Mutating a minibinder against a mussel ankyrin repeat protein

The target is an ankyrin repeat domain-containing protein from Mytilus galloprovincialis.

Target sequence: MSFLTKCKETFNCLKNLSSASKYKVNDEEELLFASINQGNFKMAKILIDGKMNVNWRDYSDSTPLITICRTTTRNQENDDIVGFAQFLLDRGADLHLTDIYGKCAFDYADGNSLKRVIELFKEYNEA

Starting binder sequence: SMLAKLRIFQNNTKTEFNYLIKKENASEKDQAHIARLLKELRAKIESGEIKSLEQLYKFVEDMLDQ

Computed backbone of the complex, before any changes:
């Protein structure tokens, strides 16, 4: 299967999820998603403490925790990234939720070699 | 608002395609193709040329068929 064919299949998944009524997006959800992707964790924390669901799902079925693990490279892992992951876990972020690829935050942290985040996850997931 | 929805969808698409580039070890040619697609998509959303999700879908699908 060619690379562009895989992109088409993934895009079709995004289209299907966006059609579901549970994925209605408002301005606060846009700001949360943008804040996380820009590394503005102060804004993201304010939005979550302002009664947003810490396990909110975007169009790819990603959560804030999955998003940070997916988008952070090994060289970008720093105190702010680890601190934000801890903030989410302290507020009930669910380590077992999976995105449209069937992957959870652990899978992405492991795949991106986020060693500090992985150690944090092990501490919270000692079940 | 529709503009907010378009921006969110564009960001999700960018994230997913960048993930696939890494996961599938995409060629330099395919990486450049996706980069061009994402740049043009963002520009068309911000200029107002793309005003609906249907227009967004068509643009992306057409670019992927090239």
């Amino acid at each position: 299967m060619s690379f562009l064919t895989k992109c088409k299949e993934t895009f079709n998944c995004l289209k299907n999820l966006s059609s579901a009524s549970k994925y209605k997006v408002n301005d606060e959800e846009e700001l949360l998603f943008a804040s996380i992707n820009q590394g503005n964790f102060k804004m993201a924390k304010i939005l979550i403490d302002g009664k947003m669901n810490v396990n909110w799902r975007d169009y790819s079925d990603s959560t804030p925790l999955i998003t940070i693990c997916r988008t952070t490279t090994r060289n970008q892992e720093n105190d702010d990234i680890v601190g934000f992951a801890q903030f989410l876990l302290d507020r009930g972020a669910d380590l077992h939720l999976t995105d449209i690829y069937g992957k959870c935050a652990f899978d992405y942290a492991d795949g991106n070699s986020l060693k500090r985040v992985i150690e944090l996850f092990k501490e919270y997931n000692e079940a | 608002s529709m503009l907010a929805k378009l921006r969110i969808f564009q960001n999700n698409t960018k994230t997913e395609f960048n993930y696939l580039i890494k996961k599938e070890n995409a060629s330099e040619k395919d990486q450049a193709h996706i980069a061009r697609l994402l740049k043009e998509l963002r520009a068309k959303i911000e200029s107002g040329e793309i005003k609906s999700l249907e227009q967004l879908y068509k643009f992306v699908e057409d670019m992927l068929d090239q």

Every structure and binding outcome here is a computed prediction, and none comes from an experiment.

Round 1. The starting design, as the first incumbent, receives two mutations in helix 1: T to V at position 13 and T to N at position 15. The predicted effect is neutral. Valine is close to threonine in shape and rests against the target's F11 in the same way, which suggests that this contact does not need the hydroxyl. Either residue at position 15 only grazes target F33, N37, R70 and T71. Binder A4 picks up a contact with target E30, but the incumbent stays.

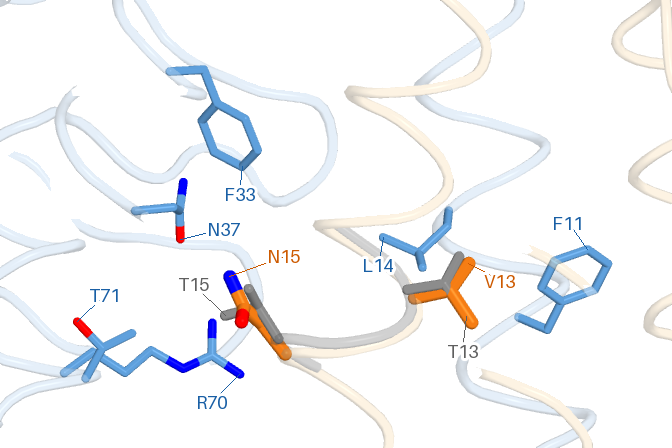
T to V at position 13 and T to N at position 15, with old side chains in gray, new ones in orange, and target F11, L14, F33, N37, R70 and T71 in blue. The close-ups each come from a single predicted structure, whose polar contacts are dashed; the text goes by what most predictions agree on, which may be fewer bonds.

Round 2. A to L at position 4, in helix 1, leaves predicted binding about where it was. Alanine hardly reaches the target's D27 and E30, whereas leucine lies against both, and binder N11 loses its contact with target F33. Two acidic side chains probably offer little reward to a hydrophobic one, so added contact need not bring a gain. The mutation is not kept.

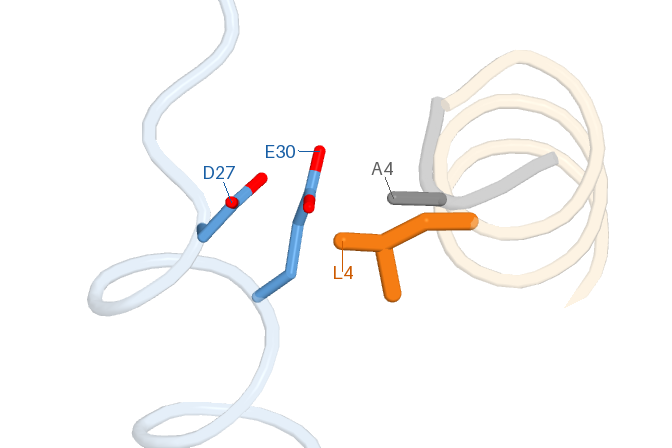
A to L at position 4, with target D27 and E30.

Round 3. F to V at position 17, in helix 1, is paired with D to A at position 65, in helix 3. The variant is neither a better nor a poorer predicted binder. F17 sits against target C7 and F11, while the smaller valine only brushes F3 and C7, and alanine gives up the salt bridge from D65 to target K8. Target Y59 trades its contacts with binder I8 and F9 for packing and a hydrogen bond with binder E16. That rearrangement may offset the losses, but the contacts do not clearly explain the tolerance. The incumbent is unchanged.

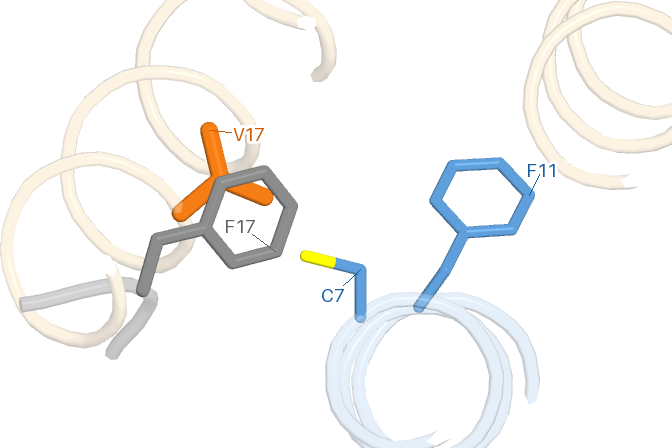
F to V at position 17, with target C7 and F11.

Round 4. With L to T at position 20, in helix 1, the predicted effect is again neutral. Leucine spans the target's F3, C7 and T10, and the shorter, more polar threonine retains only F3. A few contacts elsewhere also go, including the hydrogen bond from binder E16 to target S60. The full reach of leucine appears dispensable in this design, but shortening it brings no benefit, and L20 stays.

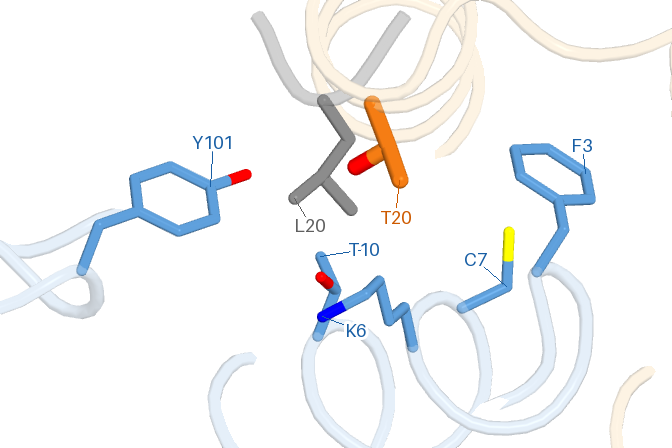
L to T at position 20, with target F3, K6, C7, T10 and Y101.

Round 5. Helix 1 takes N to M at position 12 and Y to S at position 19, and predicted binding stays level with the incumbent's. N12 touches target F33, D58 and Y59, whereas methionine meets target L14. Serine has no lasting contact to replace the tyrosine's packing against target Y101 and Y108 or its hydrogen bond to K103. The new hydrophobic contact may compensate, or the lost ones may be worth little; the pair cannot distinguish these readings. Neither mutation is carried forward.

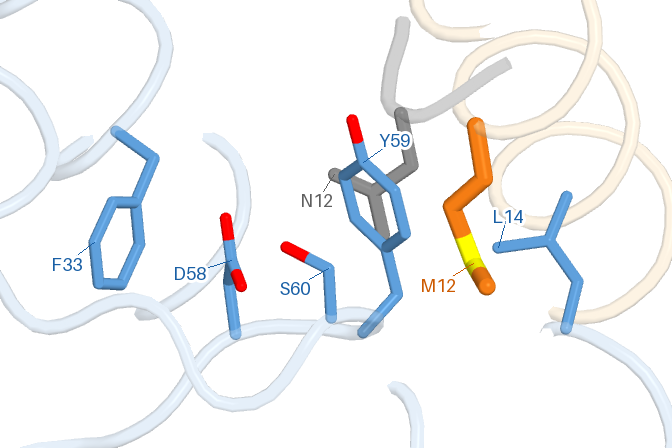
N to M at position 12, with target L14, F33, D58, Y59 and S60.

Round 6. I to L at position 8, in helix 1, gives a better predicted binder. Isoleucine contacts the target's V25, E30 and Y59. Leucine keeps V25 and Y59, leaves E30, and reaches the aromatic F33 and W56, while binder N12 gains a hydrogen bond to the backbone of target Y59. The two side chains are the same size and differ in where they branch. Moving hydrophobic bulk away from the charged E30 may help, although the new aromatic contacts and hydrogen bond could also contribute. This variant becomes the incumbent.

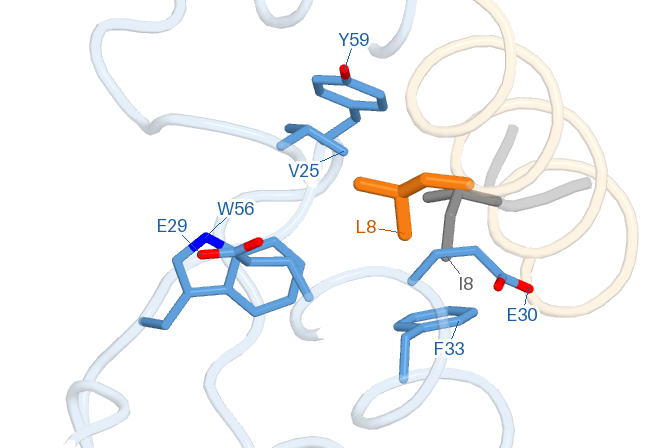
I to L at position 8, with target V25, E29, E30, F33, W56 and Y59.

Round 7. E to I at position 24, in helix 1, comes with D to M at position 65, in helix 3. The predicted effect is strongly negative. In the incumbent, E24 lies against target F3 and K6 and forms a salt bridge with K6, while D65 forms one with target K8. The variant cannot be placed on the target with confidence, so its contacts are unknown. Removing two acidic partners of the target's lysines is a plausible cause, though the damage cannot be assigned to either mutation alone. Both are discarded.

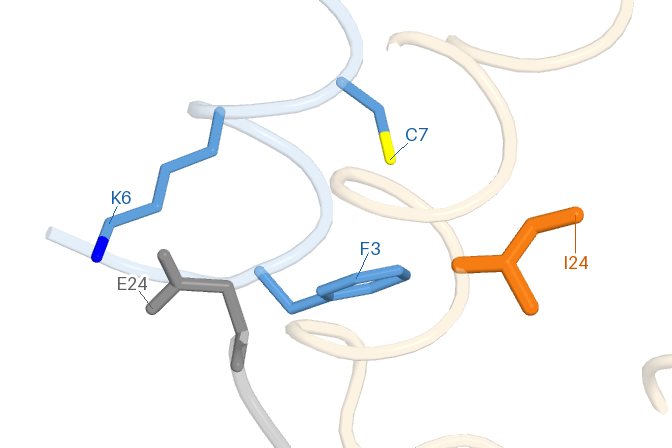
E to I at position 24, with the variant laid onto the earlier design's pose beside target F3, K6 and C7.

Round 8. A to L at position 4 and T to S at position 15, both in helix 1, together make a poorer predicted binder. In this incumbent, A4 touches target N26 and T15 forms a hydrogen bond with target N37. Leucine contacts target D27 instead, and serine only skims N37 and R70. Binder L8 also loses target F33 and W56, and binder N11 loses F33. The same leucine is neutral in round 2, which might implicate the serine, but it now sits a helical turn from a different residue at position 8, so either mutation could be responsible. The incumbent stands.

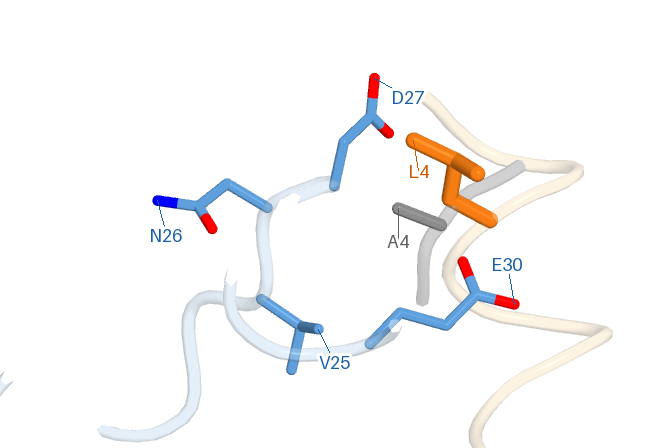
A to L at position 4, with target V25, N26, D27 and E30.

Round 9. For R to E at position 7, in helix 1, the predicted effect is negative. Arginine lies against the target's E30, and glutamate keeps that contact while bringing two negative charges close together. Repulsion is the likely explanation. The losses extend along the helix, taking in the contact of binder K5 with target V25, that of binder N12 with target F33, and the salt bridge from binder E24 to target K6. R7 is retained.

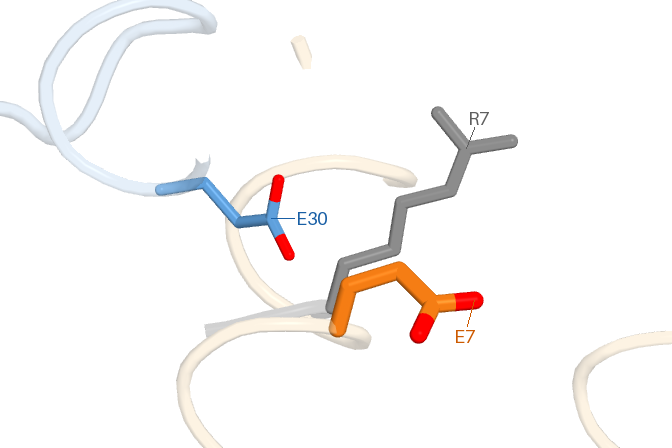
R to E at position 7, with target E30.

Round 10. L to I at position 64, in helix 3, yields a poorer predicted binder. Leucine rests on target C7 and K8, whereas isoleucine touches L4 and K8. Binder N11 and N12 both lose contact with target F33. Isoleucine branches nearer the backbone and is generally less favorable in a helix, so a changed fit against C7 or a less comfortable helix may account for the result. Even a swap between isomers can matter, and the incumbent keeps L64.

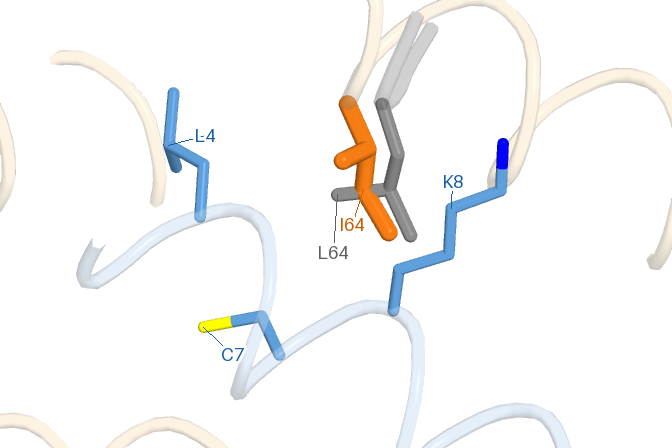
L to I at position 64, with target L4, C7 and K8.

Round 11. R to L at position 7, in helix 1, is combined with Y to D at position 57, in helix 3. The result is a far poorer predicted binder. In the incumbent, R7 contacts target E30, and Y57 covers target F11 and K15 while forming a hydrogen bond to S18. No reliable bound arrangement emerges for the variant. Replacing a broad ring with a short, charged group beside F11 is probably costly, but the loss of a positive charge near E30 may share the blame. Neither mutation is kept.

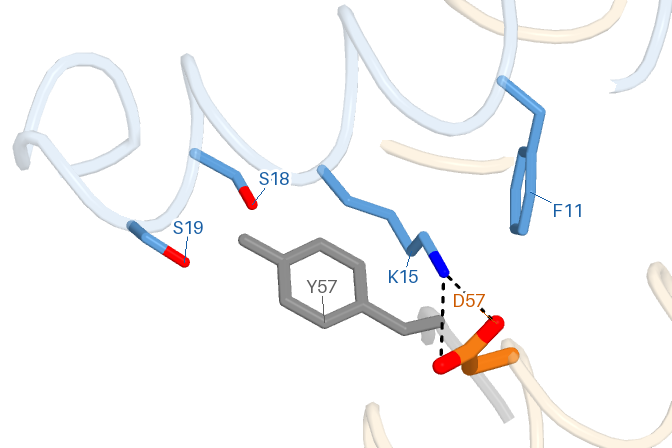
Y to D at position 57, with target F11, K15, S18 and S19.

Round 12. L to V at position 8, in helix 1, comes with K to R at position 39, in helix 2, and the predicted effect is positive. Valine gives up leucine's contacts with target V25, F33, W56 and Y59 and only grazes E30. Neither residue at position 39 has a lasting target contact. Nearby in helix 1, R7, F9 and N11 lose target E30, Y59 and F33, respectively. Farther along, binder E16 gains packing and a hydrogen bond with target Y59, and binder L20 reaches target Y101. A smaller residue at position 8 may let the helix settle differently while still keeping bulk off E30, but its effect cannot be separated from the arginine's. The aromatic contacts of round 6 are evidently not essential. Both mutations enter the new incumbent.

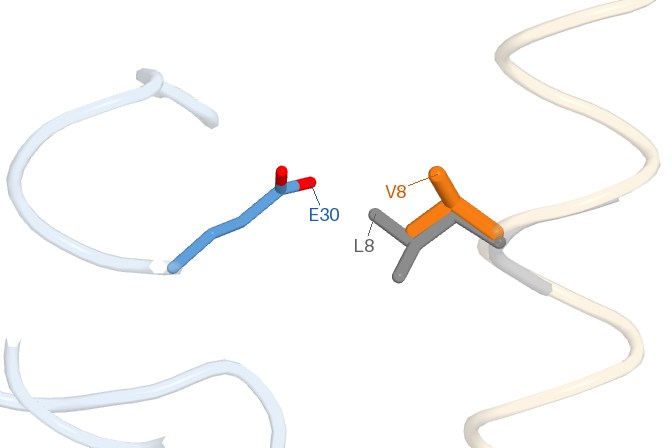
L to V at position 8, with the old binder laid onto the new pose beside target E30.

Round 13. L to W at position 20, in helix 1, and E to V at position 61, in helix 3, produce a poorer predicted binder. Tryptophan keeps target F3, T10 and Y101, exchanges C7 for K6, and adds hydrogen bonds to T10 and Y101. Valine still touches target F11 but cannot replace the salt bridge from E61 to target K15. Binder E24 also loses its packing and salt bridge with target K6, and binder Y19 loses target Y101. The large ring may displace its neighbors, and the lost charge pairs may outweigh the new hydrogen bonds. Both mutations are dropped.

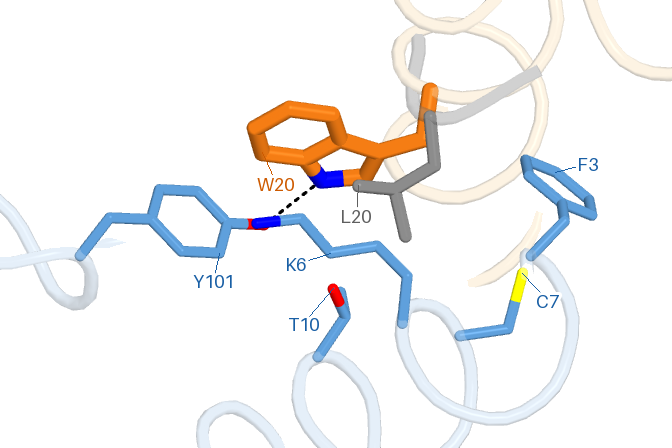
L to W at position 20, with target F3, K6, C7, T10 and Y101.

Round 14. F to V at position 17, in helix 1, is now made alone, and its predicted effect is strongly negative. The phenylalanine ring packs against target C7 and F11, while valine makes only glancing contact with F3 and C7, probably leaving a hollow in the hydrophobic center of the interface. The same mutation is tolerated in round 3, alongside alanine at position 65 and before the changes at positions 8 and 39. Its cost therefore seems to depend on the rest of the sequence, in a way the contacts do not settle. F17 stays.

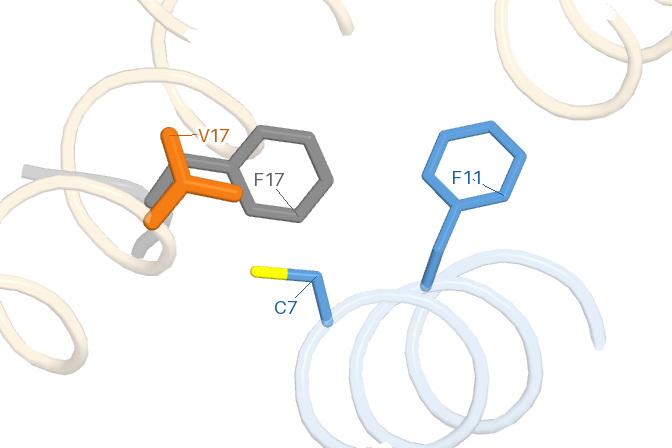
F to V at position 17, with target C7 and F11.

Round 15. Y to I at position 57, in helix 3, makes the design a poorer predicted binder. Both residues contact the target's F11 and K15, so no lost partner explains the difference. A flat aromatic ring may cover the phenylalanine and the lysine's hydrocarbon stem more effectively than a compact, branched side chain. That reading also fits round 11, where aspartate replaces the ring. The incumbent keeps its tyrosine.

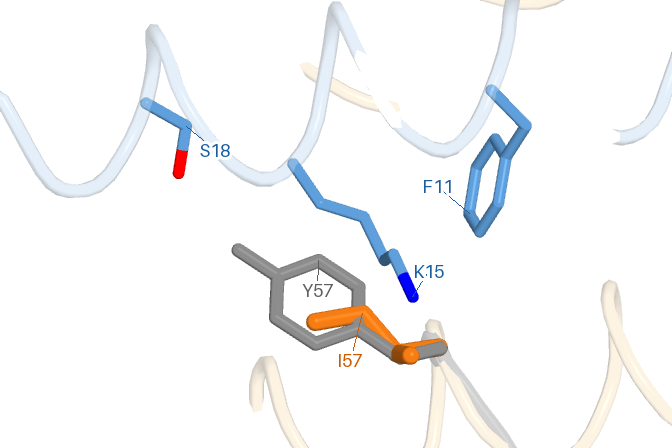
Y to I at position 57, with target F11, K15 and S18.

Round 16. D to E at position 30, in helix 2, has no appreciable predicted effect. Either acid lies against the target's F3. Binder Y19 gains a contact with target Y108, while binder L20 loses its contact with F3. The position appears to have room for an extra methylene group when the charge is preserved, but draws no advantage from it, and D30 remains.

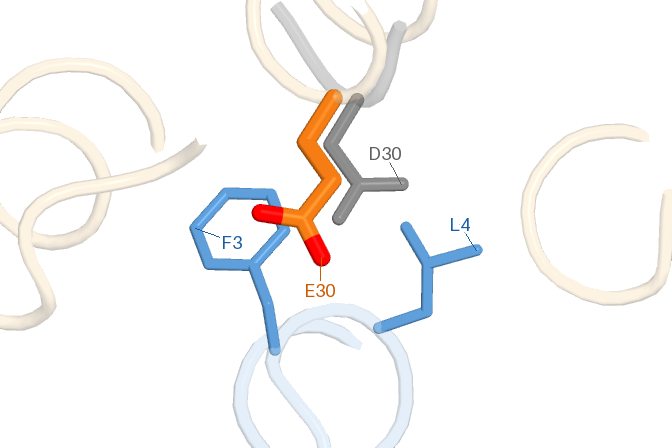
D to E at position 30, with target F3 and L4.

Round 17. E to L at position 24, in helix 1, is joined by D to V at position 30, in helix 2. This variant is a far poorer predicted binder. Both original acids touch target F3, and E24 also packs against target K6 and forms a salt bridge with it. Hydrophobic replacements might seem suited to a phenylalanine, yet the prediction finds no dependable placement for the variant. As in round 7, a hydrophobic residue replaces E24 and a second acid is lost. This points toward the pairing with K6, or the binder's negative charge more broadly, without isolating either. The incumbent is retained.

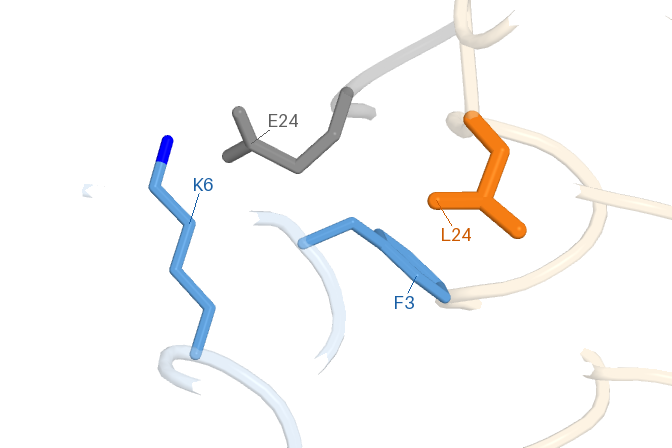
E to L at position 24, with the variant laid onto the earlier design's pose beside target F3 and K6.

The best design overall is the incumbent from round 12. It differs from the start by I to V at position 8, reached by way of leucine, and K to R at position 39. It is a far better predicted binder than the starting design, and its interface is modelled with confidence.

Final binder sequence: SMLAKLRVFQNNTKTEFNYLIKKENASEKDQAHIARLLRELRAKIESGEIKSLEQLYKFVEDMLDQ

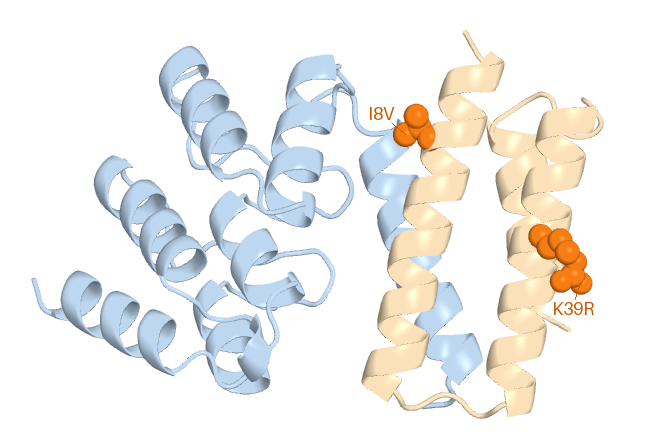
The whole final complex, with the target in pale blue, the binder in pale orange, and the side chains that differ from the start as orange spheres.

The predictions favor a binder that covers the hydrophobic face formed by the target's helical F3, C7, F11 and L14. Binder F9, T13, F17, L56, Y57 and V60 gather around target F11, while binder L20, I21, A26 and I34 meet target F3. Single mutations give the clearest support for aromatic rings at positions 17 and 57 and for leucine over isoleucine at position 64. At position 20, leucine serves well, threonine is tolerated in the starting design, and tryptophan is disfavored in the one pairing tried.

Around this core, the predictions favor acidic residues facing the target's positive charges: binder E24 with target K6, D65 with K8, E61 with K15, and E16 with R70. E16, which is never mutated, also forms hydrogen bonds to target Y59 and Y101. The evidence for the other acids comes from paired mutations and is most suggestive for E24, while D65 is lost once without a net penalty.

The predicted gains come with leucine at position 8 and then with valine there, accompanied by arginine at position 39; both side chains at position 8 make less contact with target E30 than isoleucine does. The changes to avoid, on these predictions, are a negative charge at position 7 beside target E30, the loss of the rings against target F11, and paired hydrophobic replacements of E24 and another interface acid.